User: Which surface of its target, a flavodoxin-like domain-containing protein from the Terrabacteria group, does this minibinder cover?

Target: MVAVRYYSKSGNTKLLAEAIGKGAGVIPISVDEDSAKITEDIDVLFIGGALYAYGLDKRLNKFLSELDGSKVKKAVVFSTSWISKHSIDLIKNALKEKGIEVAEETCYAKNKPNEKQMAEAEAFAKKMISC

Starting binder: GMSPEEAVRRLAKMVEHAEDKESPNVKELKSILSLARNGGSKESILKRLASLIEEMRDMGDAVVDIRGLFELIAKVYPN

Predicted complex (target, then binder):
């Protein structure tokens, strides 16, 4: 079972999550929706967010803190940001604290993903679920 | 709770981690960091952050990170 979760108000990470969802064959769910809660065993969790005050948004932090790591076999991190890849490091660290295996491979776009980057994210998602 | 010192540390990390340290926006963040470290007032720091946000308004969603920093400092800085 594959899931895609993200937090992005109206920003770039939502666009990336949509491309990943298309590649993975699932609809991405924002972490601030009740339906985002992970209650079933997940083989691959794609999870992403962008920077806000050089940190993660409180809604993404809440989701990560409440995540039952025993239900997630492997996580794959994606992000958009403008100044650095710090959001990826923050999300990876939170997942590792939950005891979740985190893929080394990530999906990243600097700022708004263009059409080429959207296609690359779709292909990336297909690759990651076939491993 | 976030302290004023932690807010300054976040700004310092932004500057330290910046992939393009010579960009005008990063240089402005460096100046704001120096202001904060040299006893600059909450008002003066927020005024410069607001100007930076205005300059970045046409750079897509990149400004959200800086707006977040503005809001954090507005909340936690004394005065």
């Amino acid at each position: 079972m594959v899931a895609v979760r993200y937090y992005s108000k109206s920003g770039n990470t939502k666009l990336l999550a949509e491309a990943i969802g298309k590649g993975a064959g699932v609809i991405p769910i924002s972490v601030d929706e009740d339906s985002a809660k992970i209650t079933e065993d997940i083989d691959v969790l794609f999870i992403g967010g962008a920077l806000y005050a050089y940190g993660l948004d409180k809604r993404l932090n809440k989701f990560l803190s409440e995540l039952d790591g025993s239900k997630v076999k492997k996580a794959v991190v994606f992000s958009t940001s403008w100044i650095s890849k710090h959001s990826i490091d923050l999300i990876k660290n939170a997942l590792k604290e939950k005891g979740i295996e985190v893929a080394e491979e990530t999906c990243y776009a600097k700022n708004k993903p263009n059409e080429k980057q959207m296609a690359e994210a779709e292909a990336f998602a297909k690759k990651m679920i076939s491993c | 709770g976030m302290s004023p010192e932690e807010a300054v540390r976040r700004l310092a990390k932004m500057v330290e981690h910046a992939e393009d340290k010579e960009s005008p926006n990063v240089k402005e963040l460096k100046s704001i960091l120096s202001l904060a470290r040299n006893g600059g007032s909450k008002e003066s720091i927020l005024k410069r952050l607001a100007s930076l946000i205005e300059e970045m308004r046409d750079m897509g969603d990149a400004v959200v990170d800086i707006r977040g920093l503005f809001e954090l400092i507005a909340k936690v800085y004394p005065n």

Advisor: Mostly loops. One carries the target's L51, Y52, A53 and Y54, another carries W82, I83 and S84, and N12 lies nearby. They offer aromatic and aliphatic side chains for packing, along with backbone groups for hydrogen bonding. The binder's first helix lies against Y54, while its other three all contribute side chains around W82. The structures and every effect on binding described here are computed, not measured.

User: What does D61N do in the first trial?

Advisor: It ranks far worse than the start. The binder's D61, in helix 4, rests against the target's N12. Asparagine keeps the size but removes the charge, and the variant has no reliable predicted pose. The charge may matter in this setting, though there are no new contacts to confirm it. The start remains the working design.

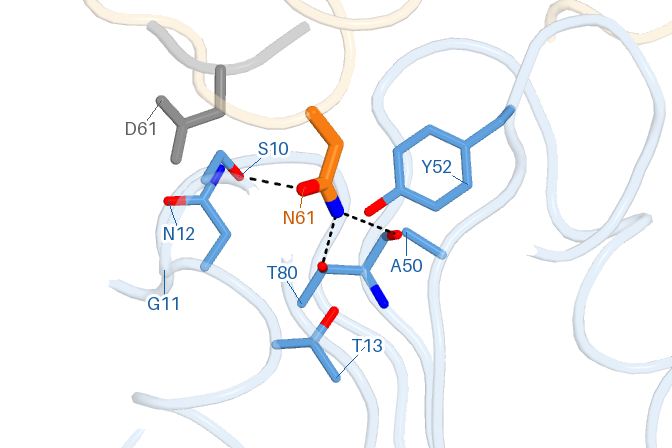
D61N near target S10, N12 and T80, with the old side chain gray, the new one orange and target residues blue. Each close-up shows one of several predicted models, with close polar atoms joined by dashes; a bond that most other predictions lack is treated as absent in the text.

User: And H17D?

Advisor: This also ranks far worse. H17, in the binder's first helix, packs against the target's Y54 and hydrogen bonds to it. Aspartate is shorter, charged and has no ring, but the binder cannot be placed with confidence, so the cause stays open.

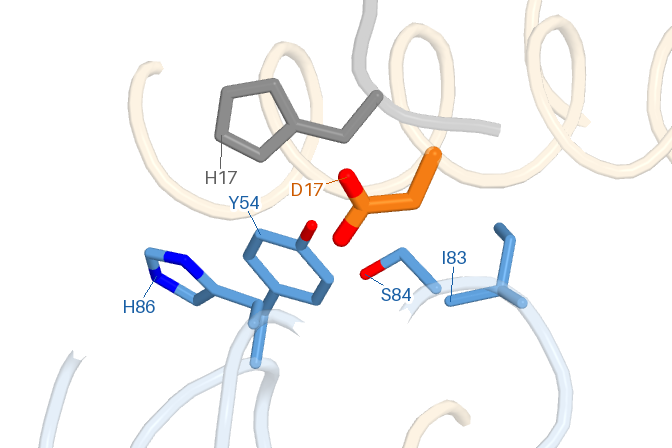
H17D overlaid on the earlier pose, near target Y54, I83 and H86.

User: How does E19A fare?

Advisor: It ranks far worse, with no dependable pose. The binder's loop residue E19 touches the target's S84 and forms a backbone-to-backbone hydrogen bond with I83. Alanine could still make that bond, so the side chain presumably contributes through packing or by shaping the loop.

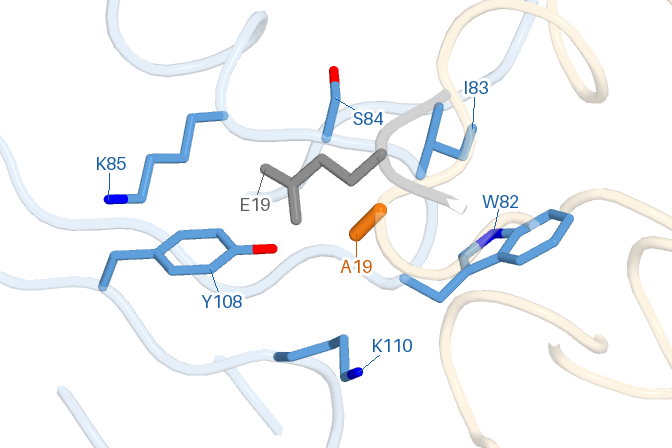
E19A beside target I83, S84, K85 and K110.

User: What about A62R/V64T/L72Y?

Advisor: The combination ranks far worse. In helix 4, A62 meets the target's W82, V64 meets Y52, and L72 grazes A53. A long, charged arginine might crowd W82, but the predicted complex is uncertain and no single change can be blamed.

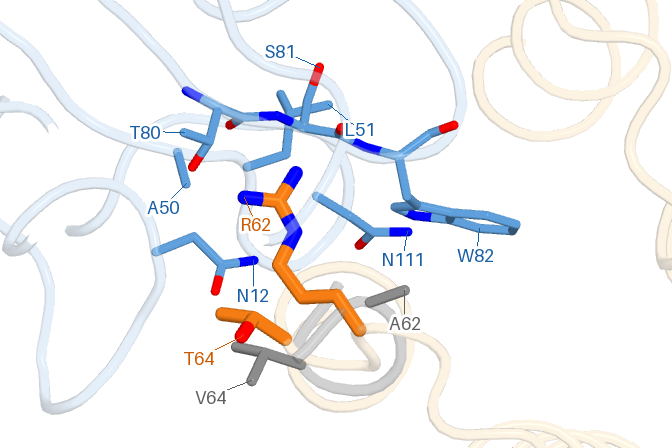
V64T and A62R overlaid on the earlier pose, near target L51, W82 and N111.

User: What happens with A18T?

Advisor: It ranks far worse. A18, in the loop after helix 1, sits against the target's I83. Threonine adds a branch and a hydroxyl, which may fit poorly at this nonpolar contact, and no convincing pose emerges.

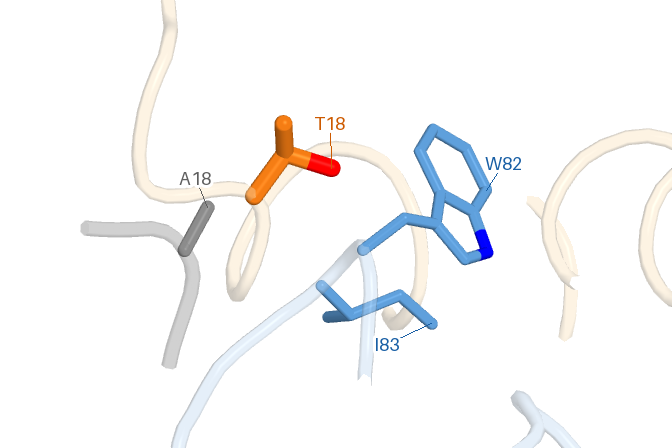
A18T next to target W82 and I83.

User: And E19R/V26T/D61E?

Advisor: Together they rank far worse, leaving the binder's placement unresolved. They reverse the charge beside the target's S84, add polarity at a helix 2 position with no steady target contact, and lengthen the acid beside N12. Their effects cannot be separated.

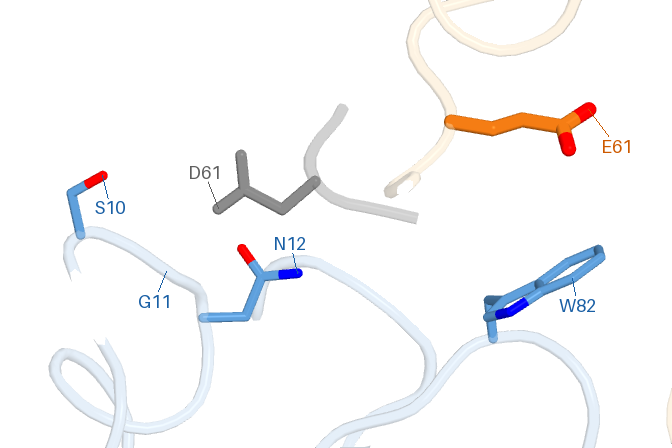
D61E overlaid on the earlier pose, near target S10, N12 and W82.

User: How does A62L/D65I/L72I do?

Advisor: This trial ranks far worse. The binder's D65, in helix 4, touches the target's L51 and hydrogen bonds to the backbone of A53 and Y54. An isoleucine side chain cannot form such bonds, and leucine at 62 adds bulk by W82. Either, or the reshaped residue 72, could explain why no clear pose appears.

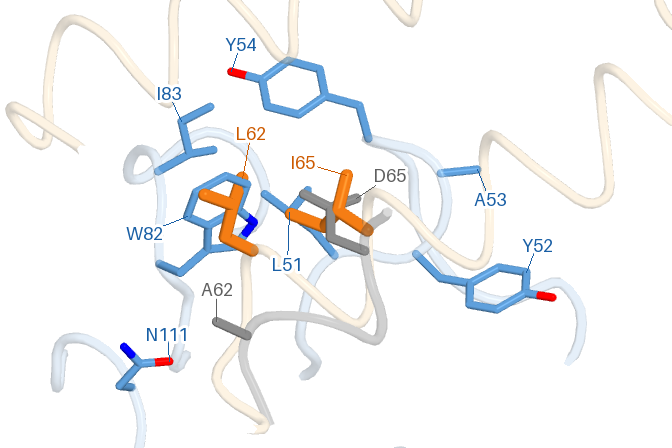
D65I and A62L overlaid on the earlier pose, near target L51, A53, Y54 and W82.

User: What of D61N/A62S/L72E?

Advisor: That set ranks far worse too. Helix 4 loses a charge by the target's N12, gains a hydroxyl by W82 and gains an acid near A53. Polar groups may be costly at formerly nonpolar contacts, but there is no trustworthy structure to check.

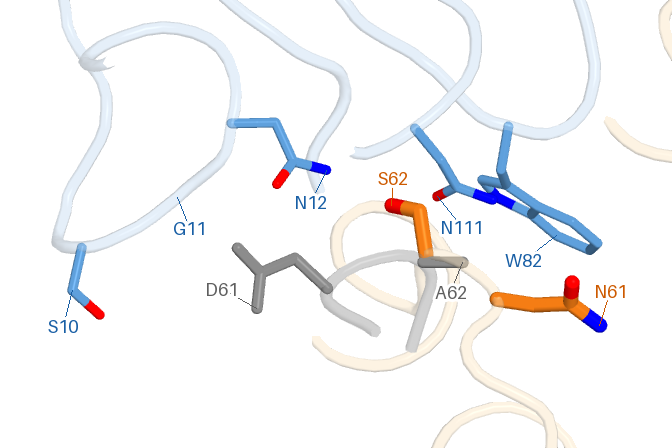
D61N and A62S overlaid on the earlier pose, near target S10, N12 and W82.

User: And R10A/H17Y/L29I?

Advisor: The variant ranks far worse and has no settled pose. Alanine removes the helix 1 arginine that bonds to the target's A53 backbone, tyrosine enlarges the ring against Y54, and isoleucine reshapes helix 2's contact with W82. Any of these could contribute. The working design is still the start.

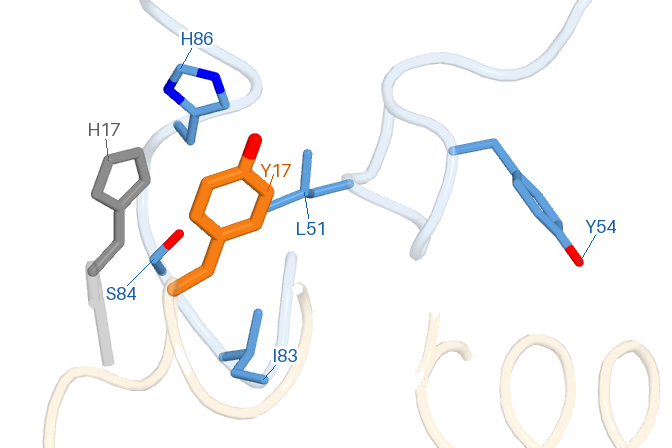
H17Y among target L51, Y54, I83 and H86.

User: What does D65E do?

Advisor: It ranks far better and becomes the working design. Glutamate keeps the charge and reaches one methylene farther. Its side chain bonds to the backbone of the target's W82 and I83 instead of A53 and Y54, and it packs against both new partners. The L51 contact and the backbone-to-backbone bond with A53 remain.

Elsewhere, the binder's D61 gains a hydrogen bond to N12, and the backbones of M59 and D61 bond to N111, while L29 and I66 lose their packing with W82. Carboxylates pair well with exposed backbone NH groups, so the extra reach plausibly anchors the binder on the W82 loop.

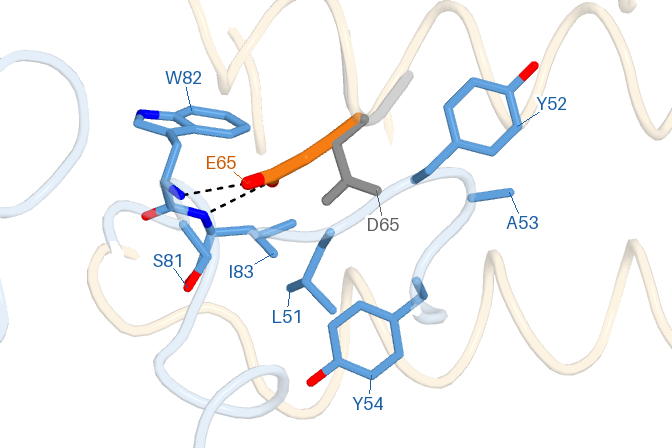
D65E with target L51, A53, Y54, W82 and I83.

User: How does D61N behave on this background?

Advisor: It ranks worse than the working design and is dropped. Here D61 hydrogen bonds to the target's S10, N12 and T80. Asparagine keeps the S10 and T80 bonds and adds one to T80's backbone, but only packs against N12. The binder's V64 also picks up contact with Y52. Losing the charge and the N12 bond may outweigh those gains in this context.

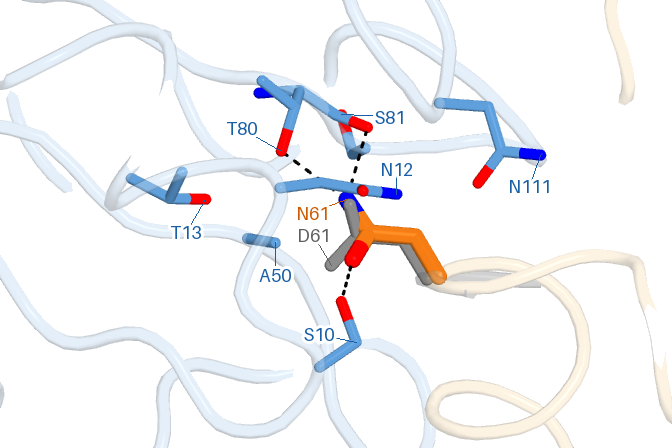
D61N among target S10, N12, T80 and N111.

User: What about L29N/M56L/G68L?

Advisor: These rank far worse, without a credible pose. The binder's L29, which brushes the target's I83, turns polar. M56, in helix 3, becomes branched where it meets W82, and G68 gains a side chain close to Y52 and A53. Crowding is possible, but no change is isolated.

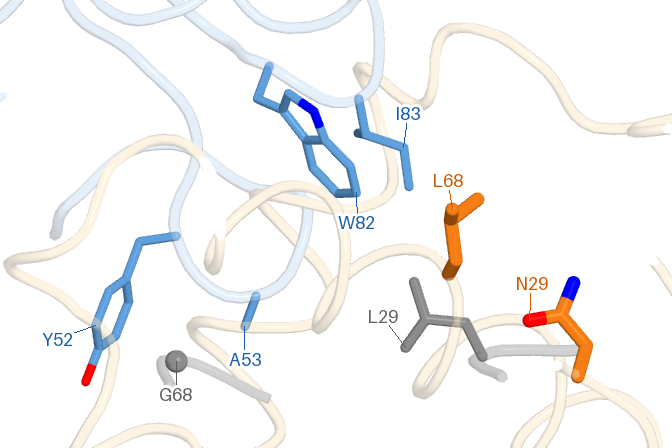
G68L and L29N overlaid on the earlier pose, near target Y52, A53, W82 and I83.

User: And M14Q/H17F/E65L?

Advisor: The trio ranks far worse. Glutamine puts a polar group where M14 packs against the target's Y54 and I83. Phenylalanine cannot supply H17's hydrogen bond to Y54, nor leucine E65's bonds to the W82 loop. The pose is uncertain, so these are only likely costs.

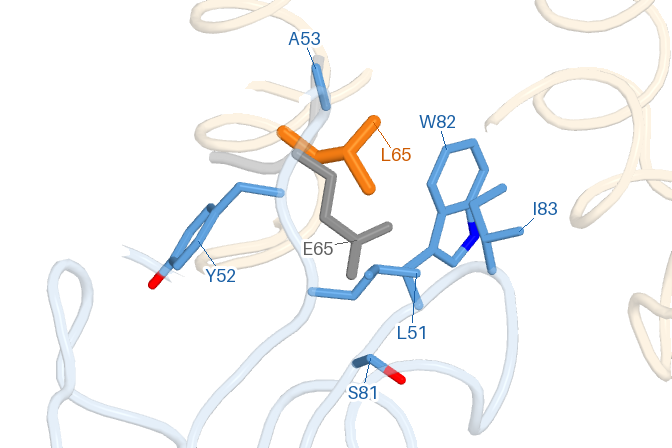
E65L beside target L51, A53, W82 and I83.

User: What happens with V63L?

Advisor: It ranks about the same and is not kept. Neither side chain at this helix 4 position steadily touches the target. The binder's L29 regains W82 and D61 gains contact with S81, while the backbone bonds to N111 and E65's packing on I83 disappear. These indirect shifts seem to cancel.

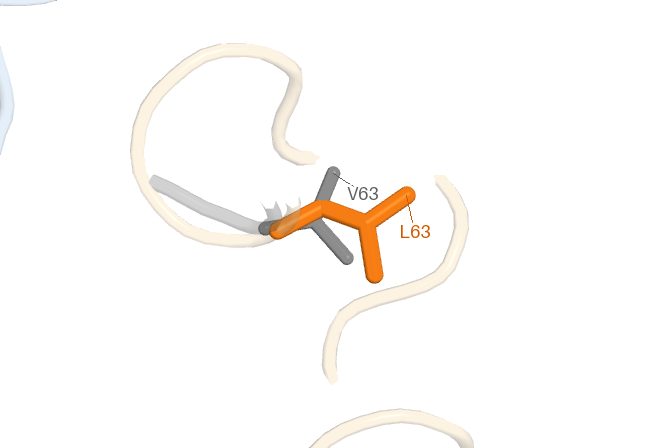
V63L, with no target residue close enough to draw.

User: How does D61T fare?

Advisor: It ranks far worse. Threonine keeps a hydrogen bond to the target's N12 and lies against S81 and W82, but the bonds to S10, T80 and N111 go. The binder also loses M59's bond to N111 and V64's contact with S10. A lone hydroxyl on a branched side chain probably cannot span this polar pocket.

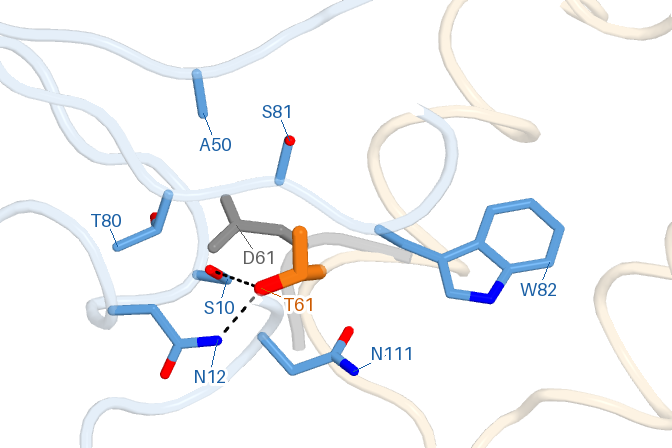
D61T among target S10, N12, T80, S81 and W82.

User: And H17D/D61N/V63L?

Advisor: This combination ranks better, and all three changes join E65 in the working design. D17 keeps both the packing and the hydrogen bond with the target's Y54. N61 bonds to N12 and T80, no longer to S10 or N111, and packs against T80, S81 and W82. L63 has no steady target contact. The binder's L29 and I66 return to W82, while M59 loses its N111 bond and E65 loses its A53 bond and I83 packing.

Singly, H17D ranks far worse on the start, D61N worse or far worse depending on background, and V63L about level. The changes therefore appear to depend on their context. Fuller packing around W82 may help, but none earns the credit alone.

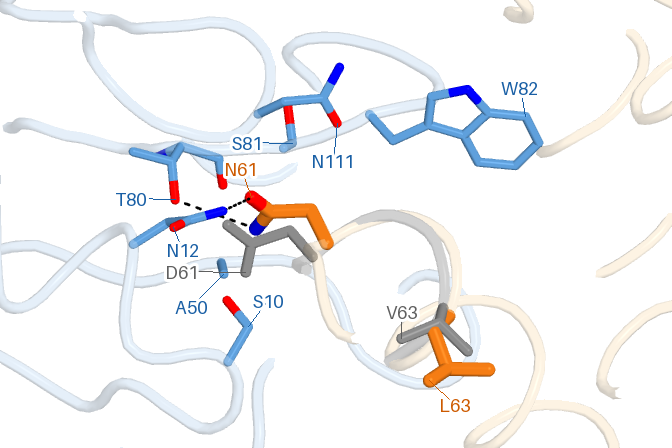
D61N and V63L with target N12, T80, S81 and W82.

User: What does M2P/L35E/E43K do?

Advisor: It ranks far worse, yields no reliable pose and is discarded. These binder positions, in the opening loop, helix 2 and helix 3, make no steady target contact, so contacts do not explain the result. An effect on the binder's own fold is possible.

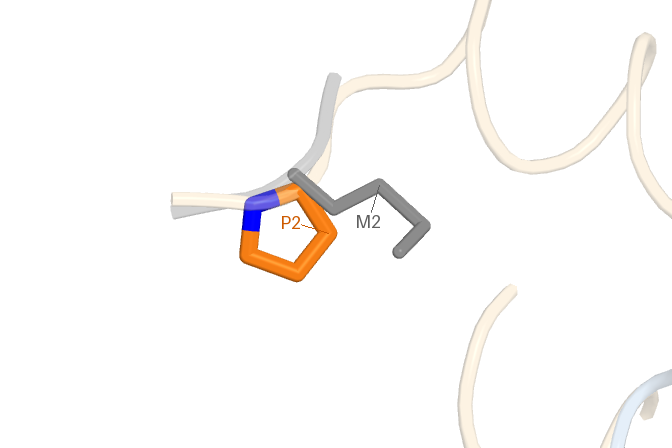
M2P overlaid on the earlier pose, with no target residue close enough to draw.

User: Which design ranks best overall?

Advisor: The one carrying H17D/D61N/V63L/D65E, which ranks far better than the start and has a confidently predicted interface.

Final binder: GMSPEEAVRRLAKMVEDAEDKESPNVKELKSILSLARNGGSKESILKRLASLIEEMRDMGNALVEIRGLFELIAKVYPN

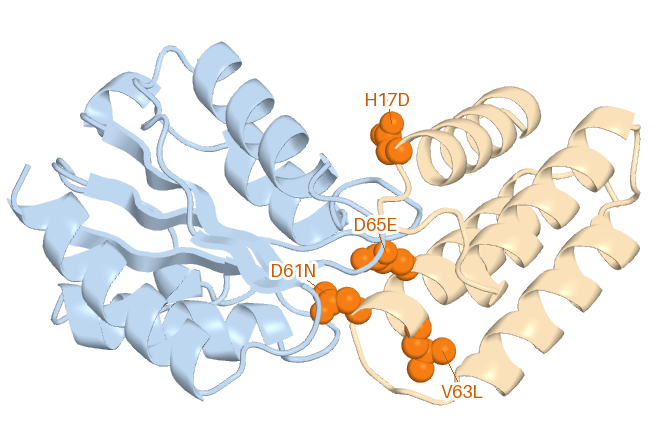
The whole final complex, with the target pale blue, the binder pale orange and side chains that differ from the start as orange spheres.

User: What does this target want from a binder?

Advisor: Most clearly, the predictions favor glutamate at binder position 65, long enough to bond to the backbone of the target's W82 and I83. Around W82 they favor a largely nonpolar cradle, formed by the binder's N25, V26, L29, M56, A62 and I66. Position 61 suits a compact group with several hydrogen-bonding partners: aspartate, or asparagine alongside D17 and L63, rather than threonine.

The target's Y54 is covered by the binder's K13, M14 and a hydrogen-bonding residue at 17, histidine or aspartate according to context. A small A18 fits against I83, and E19 bonds to that loop and, in the final model, forms a salt bridge with the target's K110. The binder's R10 and E71 add hydrogen bonds to A53 and Y52.

The predictions disfavor threonine at 18 and alanine at 19. Nonpolar residues at 65 and bulk at 62 or 68 also look risky, though that evidence comes only from combined changes.